Client: My target is a DUF4219 domain-containing protein from rosids, possibly just one domain of it: MDEGKLVIEKFDGSDYGFWRIQIEDYLYGKDLWQPLEDKPIGMTDAEWNVLDRKAMSVIRLSLSRSMAFHTAKEKTTKGILQVLADMYEKPSAVNKVHLMRRLFNLKMSETIR

The starting nanobody is: QVQLQESGGGLVQPGGSLRLSCAASGDVIGFAAVGWYRQAPGHQRELVAVKYRGISPIYTESVKGRFTISRDNARKMVYLQMNSLKPEDTAVYYCNAGVYLRGSGGGVRYNYWGQGTQVTVSS

This is the structural model for those sequences.
């Protein structure tokens, strides 16, 4: 059986939406998705902190040197992602159909009438 | 296997409000993206709202300021709050979601559609 390997292009300040989708796919593929949400009921703080630190490390490794500098003070996965979103997410100029295709093209079939 | 099921549609007067819900069943561990589409008789299905995790939602122009998309990953629910409804909003509304499944490799996203729920706005 062939398993595709995730390759994450480093975020250099351009195309935040695409990078964000790639990093979330990667975290889900590595079972490190929990720090994207609130801590689950029933998970200990020790378990949570291990997951959060691992996810933070993955995210920082996917950033260019200058982008990682902007996150240096953040202590959580959500904090890193929020700082980057505040700085680089563009609220306009995104074609809705184009964004849908980039996010779903590998596994999506669309019929629009 | 995953199913999406919409609810919350119905008949409402102009200016009224409805909240649509979409429940995902199966081995879903999270939503990558959620969306609502609608189709009126004689018209093509159109995007109403889409929300990717970590990215601001996108709304079609005619619903901006009136509709709000949201989700609850823990409960595997997607919502559309529709306020200030107009007769032009009359349509069948469809939930669409890209999901991650337990046991899928490489962070693969799978796309599903719901069966639709009717919204009728009429005086």
């Amino acid at each position: 059986m062939d398993e595709g390997k995730l390759v994450i292009e480093k975020f250099d300040g351009s195309d935040y939406g695409f990078w964000r989708i790639q990093i979330e796919d990667y975290l889900y593929g590595k079972d490190l998705w929990q720090p994207l949400e609130d801590k689950p009921i029933g998970m200990t703080d020790a378990e949570w902190n291990v997951l959060d630190r691992k996810a933070m490390s993955v995210i920082r490794l996917s950033l260019s040197r200058s982008m990682a500098f902007h996150t240096a003070k953040e202590k959580t996965t959500k904090g890193i992602l929020q700082v980057l979103a505040d700085m680089y997410e563009k609220p306009s100029a995104v074609n809705k159909v184009h964004l849908m295709r980039r996010l779903f093209n590998l596994k999506m079939s669309e019929t629009i009438r | 296997q995953v199913q999406l099921q919409e609810s919350g549609g119905g008949l409402v007067q102009p200016g009224g409000s409805l909240r649509l819900s979409c429940a995902a069943s199966g081995d879903v561990i999270g939503f990558a993206a959620v969306g609502w589409y609608r189709q009126a008789p004689g018209h093509q299905r159109e995007l109403v709202a889409v929300k990717y995790r970590g990215i601001s939602p996108i709304y079609t122009e005619s619903v901006k300021g009136r509709f709000t998309i949201s989700r609850d990953n823990a409960r595997k629910m997607v919502y559309l709050q529709m306020n200030s409804l107009k007769p032009e909003d009359t349509a069948v509304y469809y939930c669409n979601a890209g999901v991650y499944l337990r046991g899928s490799g490489g962070g693969v996203r799978y796309n599903y559609w719901g069966q639709g729920t009717q919204v009728t706005v009429s005086s």

How does it sit?

Consultant: Every structure and binding effect here is a computed prediction, not a measurement. Numbering runs sequentially along each chain. The nanobody lies against a mostly helical surface. Its Arg53 and Arg109 pair with acidic target residues, while Ile29, Val50 and Tyr52 cover hydrophobic ones.

Client: What about proline in place of the binder's Gly106?

Consultant: This CDR3 glycine grazes target Asp25 and Gly29. Computed binding goes down, with no reliable pose. Proline may restrict the loop's shape.

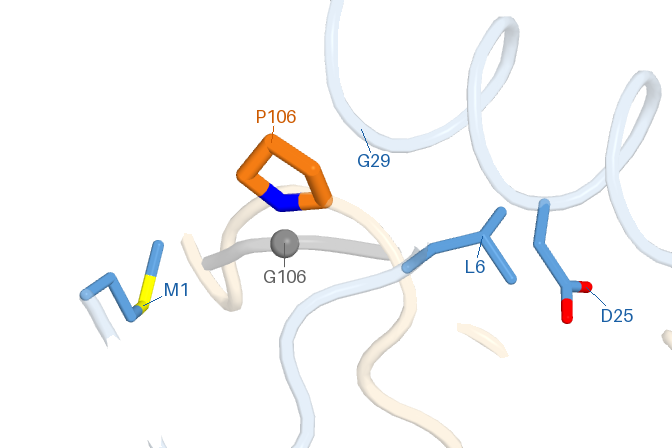
Proline at 106 near target Asp25 and Gly29, with old side chains gray, new ones orange and target residues blue. Dashes in these pictures mark polar contacts in a single prediction; the text counts only contacts that most of the models share.

Client: And that proline plus serine in place of Gly30?

Consultant: Gly30 only brushes target Tyr28. Again computed binding goes down and the placement is uncertain. Proline alone does that, so serine's effect is unclear.

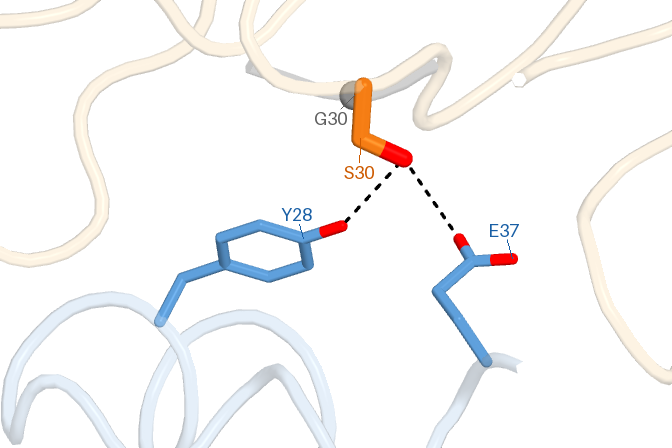
Serine at 30, with target Tyr28 and Glu37.

Client: Asparagine in place of Arg109?

Consultant: The arginine forms a salt bridge with target Asp25 and rests on Leu103. Without it, computed binding goes down and no dependable pose emerges. Short, neutral asparagine probably cannot replace that charge pairing.

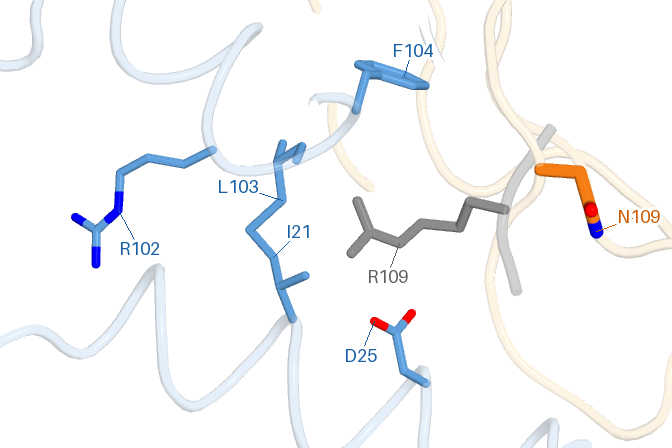
Asparagine at 109, overlaid on the earlier pose near target Asp25 and Leu103.

Client: Glutamine in place of Arg53?

Consultant: This CDR2 arginine bridges target Glu24 and Glu37 and lies against Leu36. Computed binding goes down sharply, leaving the pose unresolved. Glutamine can hydrogen-bond, but the paired glutamates likely need a positive partner.

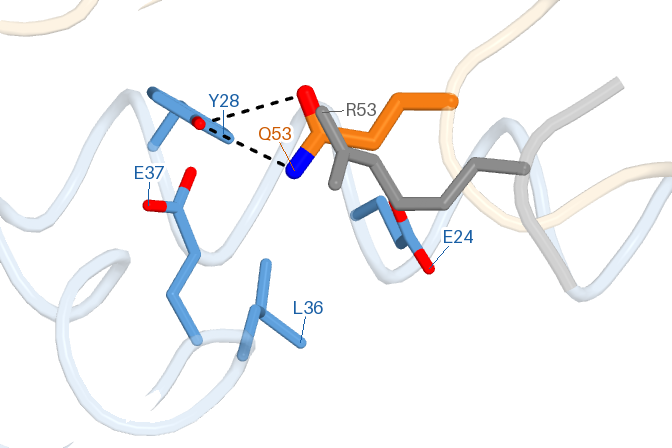
Glutamine at 53, with target Glu24, Leu36 and Glu37.

Client: Leucine in place of Tyr100, aspartate in place of Arg109 and proline in place of Asn111?

Consultant: Tyr100 hydrogen-bonds to target Asp25 and leans on Tyr28, Arg109 also holds Asp25, and Asn111 meets target Phe104 and Met108. Computed binding goes far down, with no trustworthy pose. Asp25 would lose both partners and face a like charge, though no single mutation can be blamed.

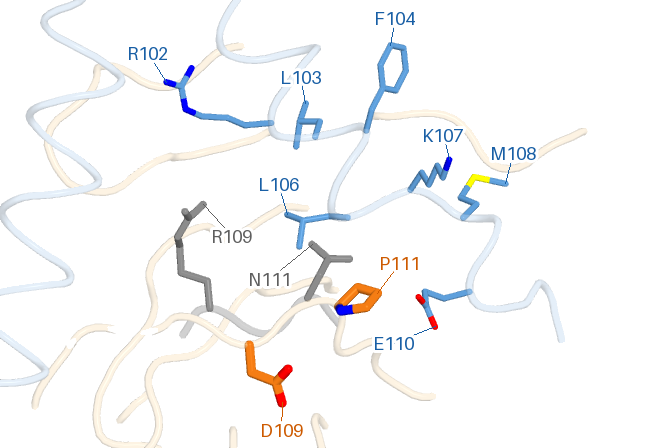
Proline at 111 and aspartate at 109, near target Arg102, Leu103 and Phe104.

Client: Tyrosine in place of Ile55, threonine in place of Ile58 and aspartate in place of Asn111?

Consultant: These touch target Gly17, Lys96, and Phe104 with Met108, respectively. This design's computed binding goes down steeply, and its position is doubtful. Size, polarity and charge change together, obscuring the cause.

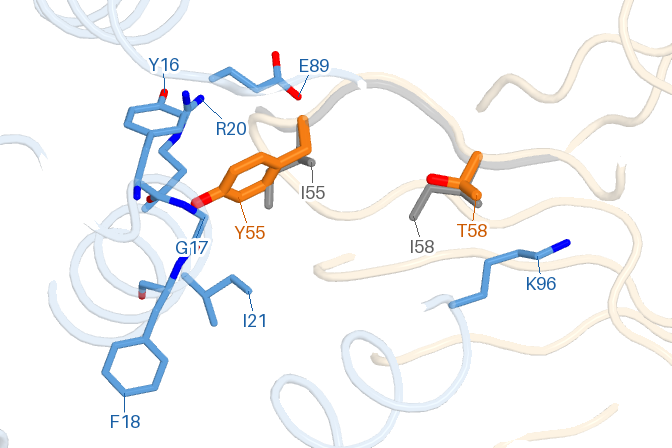
Tyrosine at 55 and threonine at 58, overlaid on the earlier pose near target Gly17 and Lys96.

Client: Phenylalanine in place of Ile29, with proline in place of Ser56?

Consultant: Ile29 nestles against target Tyr28 and Trp33, while Ser56 hydrogen-bonds to target Glu89 through backbone and side chain. Computed binding goes down heavily, without a settled pose. The ring may crowd its neighbors, or proline may distort CDR2.

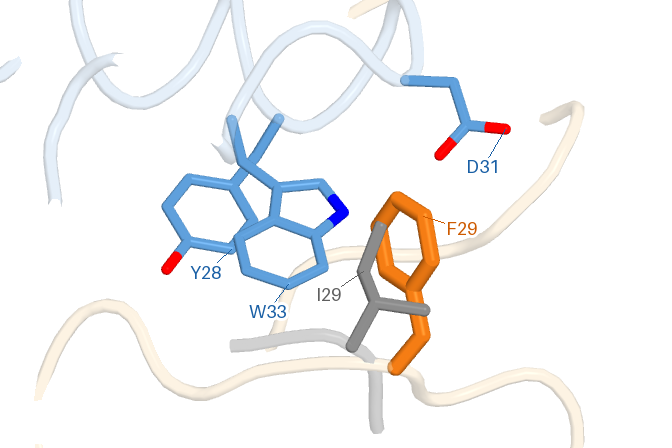
Phenylalanine at 29, with target Tyr28 and Trp33.

Client: Just methionine in place of Ile29?

Consultant: Ile29 sits against those same two aromatics, and computed binding holds about steady. Methionine keeps both contacts, and binder Tyr110 picks up target Ser109. A flexible hydrophobic chain seems equally suitable, but the start remains the best design so far.

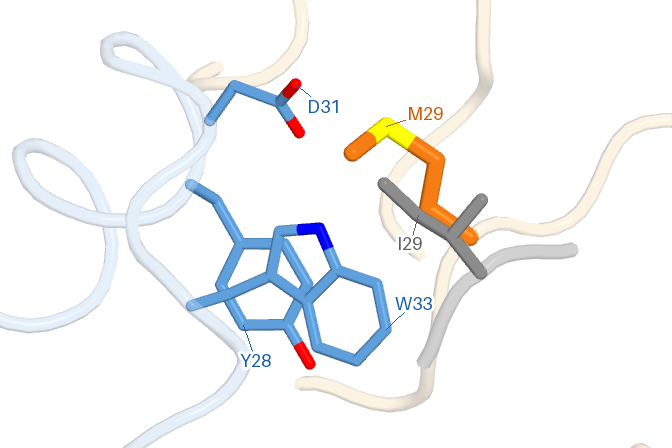
Methionine at 29, with target Tyr28 and Trp33.

Client: Serine in place of Gly54 and threonine in place of Gly106?

Consultant: Gly54 skims target Tyr16, Arg20, Glu24 and Glu89, and Gly106 skims Asp25 and Gly29. Computed binding goes down a long way, with no credible placement. One loop or both may need glycine's small size or flexibility.

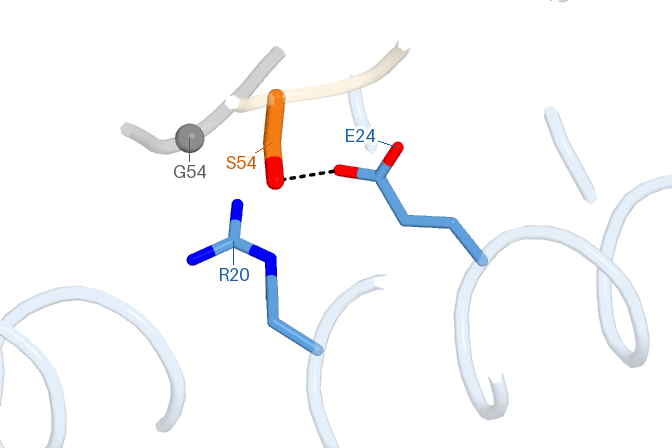
Serine at 54, with target Arg20 and Glu24.

Client: Glycine in place of Ala32 and alanine in place of Ser56?

Consultant: Ala32 has no lasting target contact, whereas Ser56 has its hydrogen bonds to target Glu89. Computed binding goes up, making this the best design so far, and both mutations carry forward. Gly32 makes no steady contact, Ala56 merely grazes target Glu89 and Lys96, and binder Tyr52 gains target Glu24. These contacts do not readily explain the improvement.

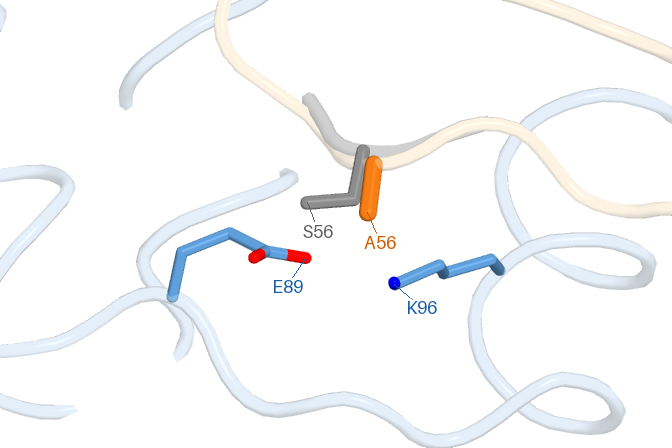
Alanine at 56, with target Glu89 and Lys96.

Client: From there, serine in place of Tyr52 and valine in place of Ala56?

Consultant: Tyr52 now covers target Arg20, Ile21 and Glu24, while Ala56 sits lightly by Glu89 and Lys96. With this pair, computed binding goes down. Val56 packs and makes a backbone hydrogen bond with target Glu89, but Ser52 only brushes Leu103. Losing the ring's broad coverage plausibly outweighs the gain.

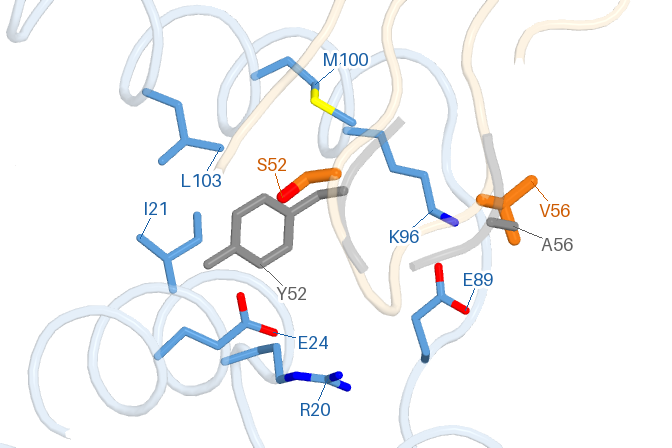
Serine at 52 and valine at 56, with target Ile21, Glu24 and Glu89.

Client: Asparagine in place of Gly54, tyrosine in place of Ile58 and proline in place of Gly98?

Consultant: Gly54 grazes several target residues, including Arg20, Ile58 rests on target Lys96 and Val97, and Gly98 brushes Phe104. Computed binding goes down markedly, and the pose is unreliable. All three add bulk, so crowding is possible.

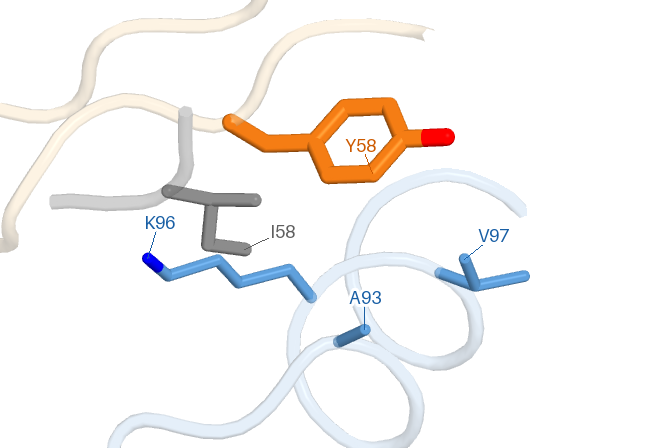
Tyrosine at 58, with target Lys96 and Val97.

Client: Methionine in place of Ala33?

Consultant: This CDR1 alanine sits against target Phe104. Down goes computed binding, by a wide margin, with no convincing pose. There is probably too little room for a long side chain.

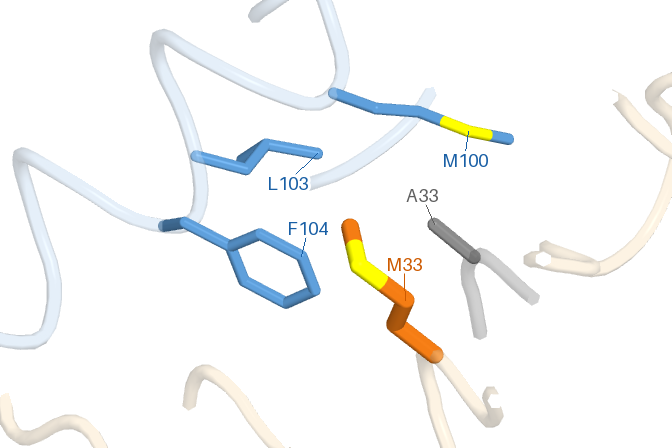
Methionine at 33, with target Met100, Leu103 and Phe104.

Client: Arginine in place of Tyr52 and asparagine in place of Gly106?

Consultant: Tyr52 spans target Arg20, Ile21 and Glu24, and Gly106 lies near Asp25 and Gly29. Computed binding is essentially unchanged, so neither mutation is kept. The pose shifts: Arg52 retains target Ile21, Asn106 grazes Leu6 and Gly29, and binder Ile58 gains target Leu99. Arginine's long stem may partly stand in for the ring.

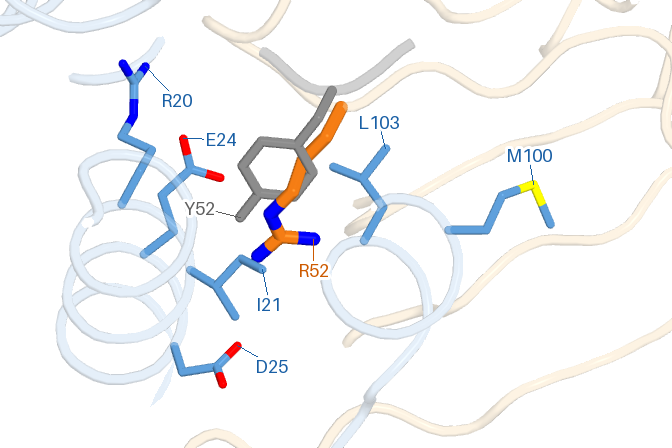
Arginine at 52, with target Arg20, Ile21 and Glu24.

Client: Serine in place of Ile29, arginine in place of Ile55 and aspartate in place of Arg109?

Consultant: Ile29 contacts target Tyr28 and Trp33, Ile55 touches Glu89, and Arg109 binds Asp25 and the Leu103 backbone. Computed binding goes down severely, with no clear placement. Lost hydrophobic packing and charge repulsion could both contribute.

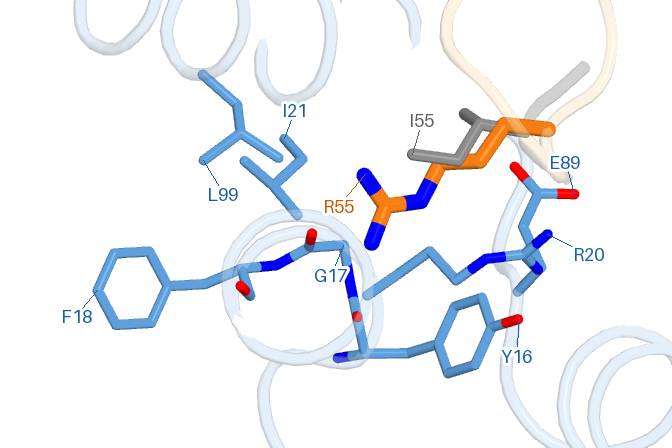
Arginine at 55, overlaid on the earlier pose near target Arg20 and Glu89.

Client: Glutamate in place of Gly98?

Consultant: Gly98 scarcely reaches target Phe104. Here computed binding goes up, and Glu98 joins the best design so far. It lightly touches target Leu103 and Leu106. Binder Ile55 trades target Glu89 for Gly17, and Ile58 gains Met100. Nearby target Arg102 may favor the negative charge, although this model shows no salt bridge.

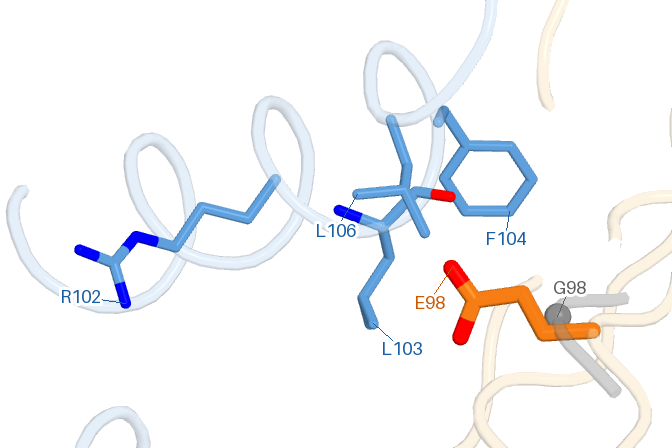
Glutamate at 98, with target Arg102, Leu103 and Leu106.

Client: Leucine in place of Phe31, serine in place of Ala56 and methionine in place of Tyr112?

Consultant: Phe31 brushes target Tyr28, Ala56 brushes Glu89, and Tyr112 has no steady contact. Computed binding goes up, and all three enter the best design so far. Ser56 regains its hydrogen bonds to target Glu89 and meets Pro91, while Leu31 and Met112 just graze Tyr28 and Leu106.

The pose shifts, bringing framework Arg45 onto target Lys107 and binder Val50 onto Leu99. Binder Ile58 loses target Met100, and Asn73 its hydrogen bond to Glu37. The new seating may help, but no mutation earns sole credit.

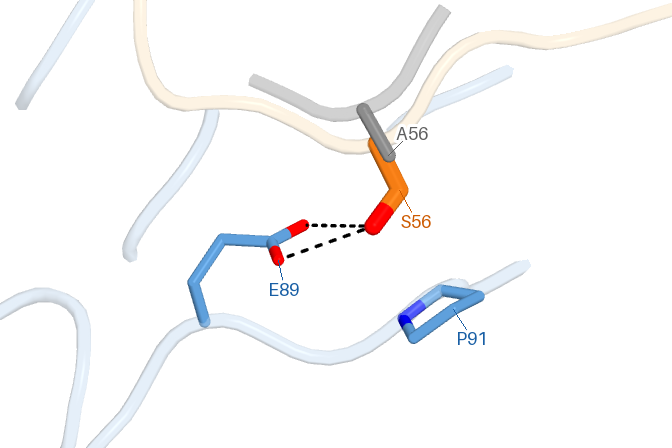
Serine at 56, with target Glu89 and Pro91.

Client: Phenylalanine in place of Leu31 and proline in place of Gly106?

Consultant: Leu31 skims target Tyr28, and Gly106 skims Tyr28, Gly29 and Asp31. Computed binding goes down. Both new residues make only glancing contact. Binder Tyr110 gains target Ile112, but framework Tyr37 and Arg45 lose target Lys107. Proline may again be constraining CDR3, though phenylalanine could contribute.

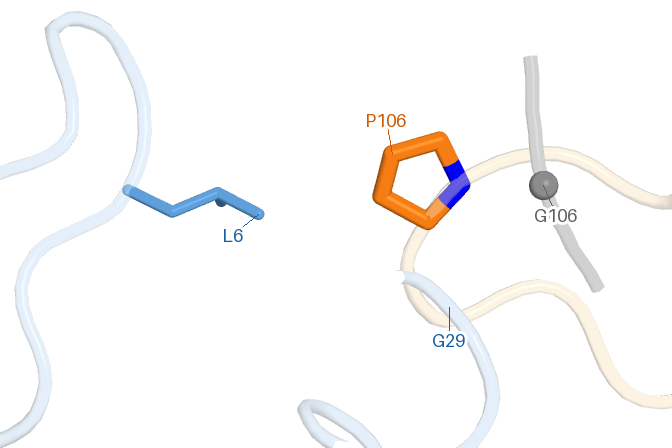
Proline at 106 near target Leu6 and Gly29, with the old binder overlaid on the new pose.

Client: Which design is best overall?

Consultant: The one with Leu31, Gly32, Glu98 and Met112, and Ser56 restored. Its computed binding is far above the start's, with a moderately confident interface: QVQLQESGGGLVQPGGSLRLSCAASGDVIGLGAVGWYRQAPGHQRELVAVKYRGISPIYTESVKGRFTISRDNARKMVYLQMNSLKPEDTAVYYCNAEVYLRGSGGGVRYNMWGQGTQVTVSS

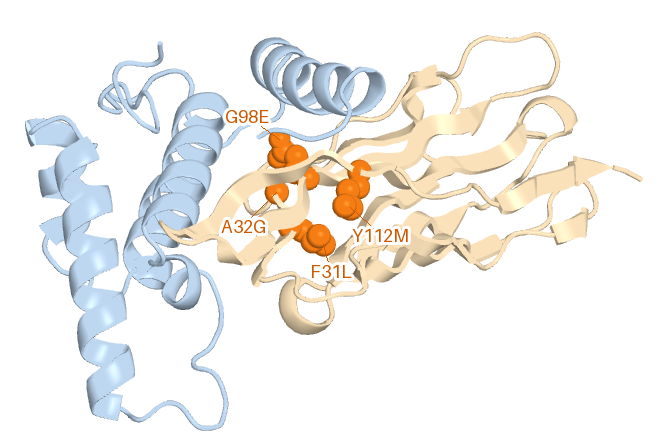
The final complex, target pale blue and binder pale orange, with side chains that differ from the start as orange spheres.

Client: So what does this target want?

Consultant: The predictions favor positive charges at binder positions 53 and 109, facing target Glu24, Glu37 and Asp25, with binder Tyr100 also holding Asp25. They favor glutamate at 98, which in the final model forms a salt bridge with target Arg102.

Position 29 suits isoleucine or methionine against target Tyr28 and Trp33, 52 a large side chain over Ile21, and 33 a small one. Binder Ile55 and Ile58 add packing, and framework Tyr37, Arg45 and Trp113 gather around target Lys107. Serine at 56 bonds to target Glu89, though alanine also appears in improved designs.

The predictions argue against neutralizing binder Arg53 or Arg109, long side chains at 33, and proline at 106. Replacing Gly54 looks risky too, but that evidence comes only from combined mutations.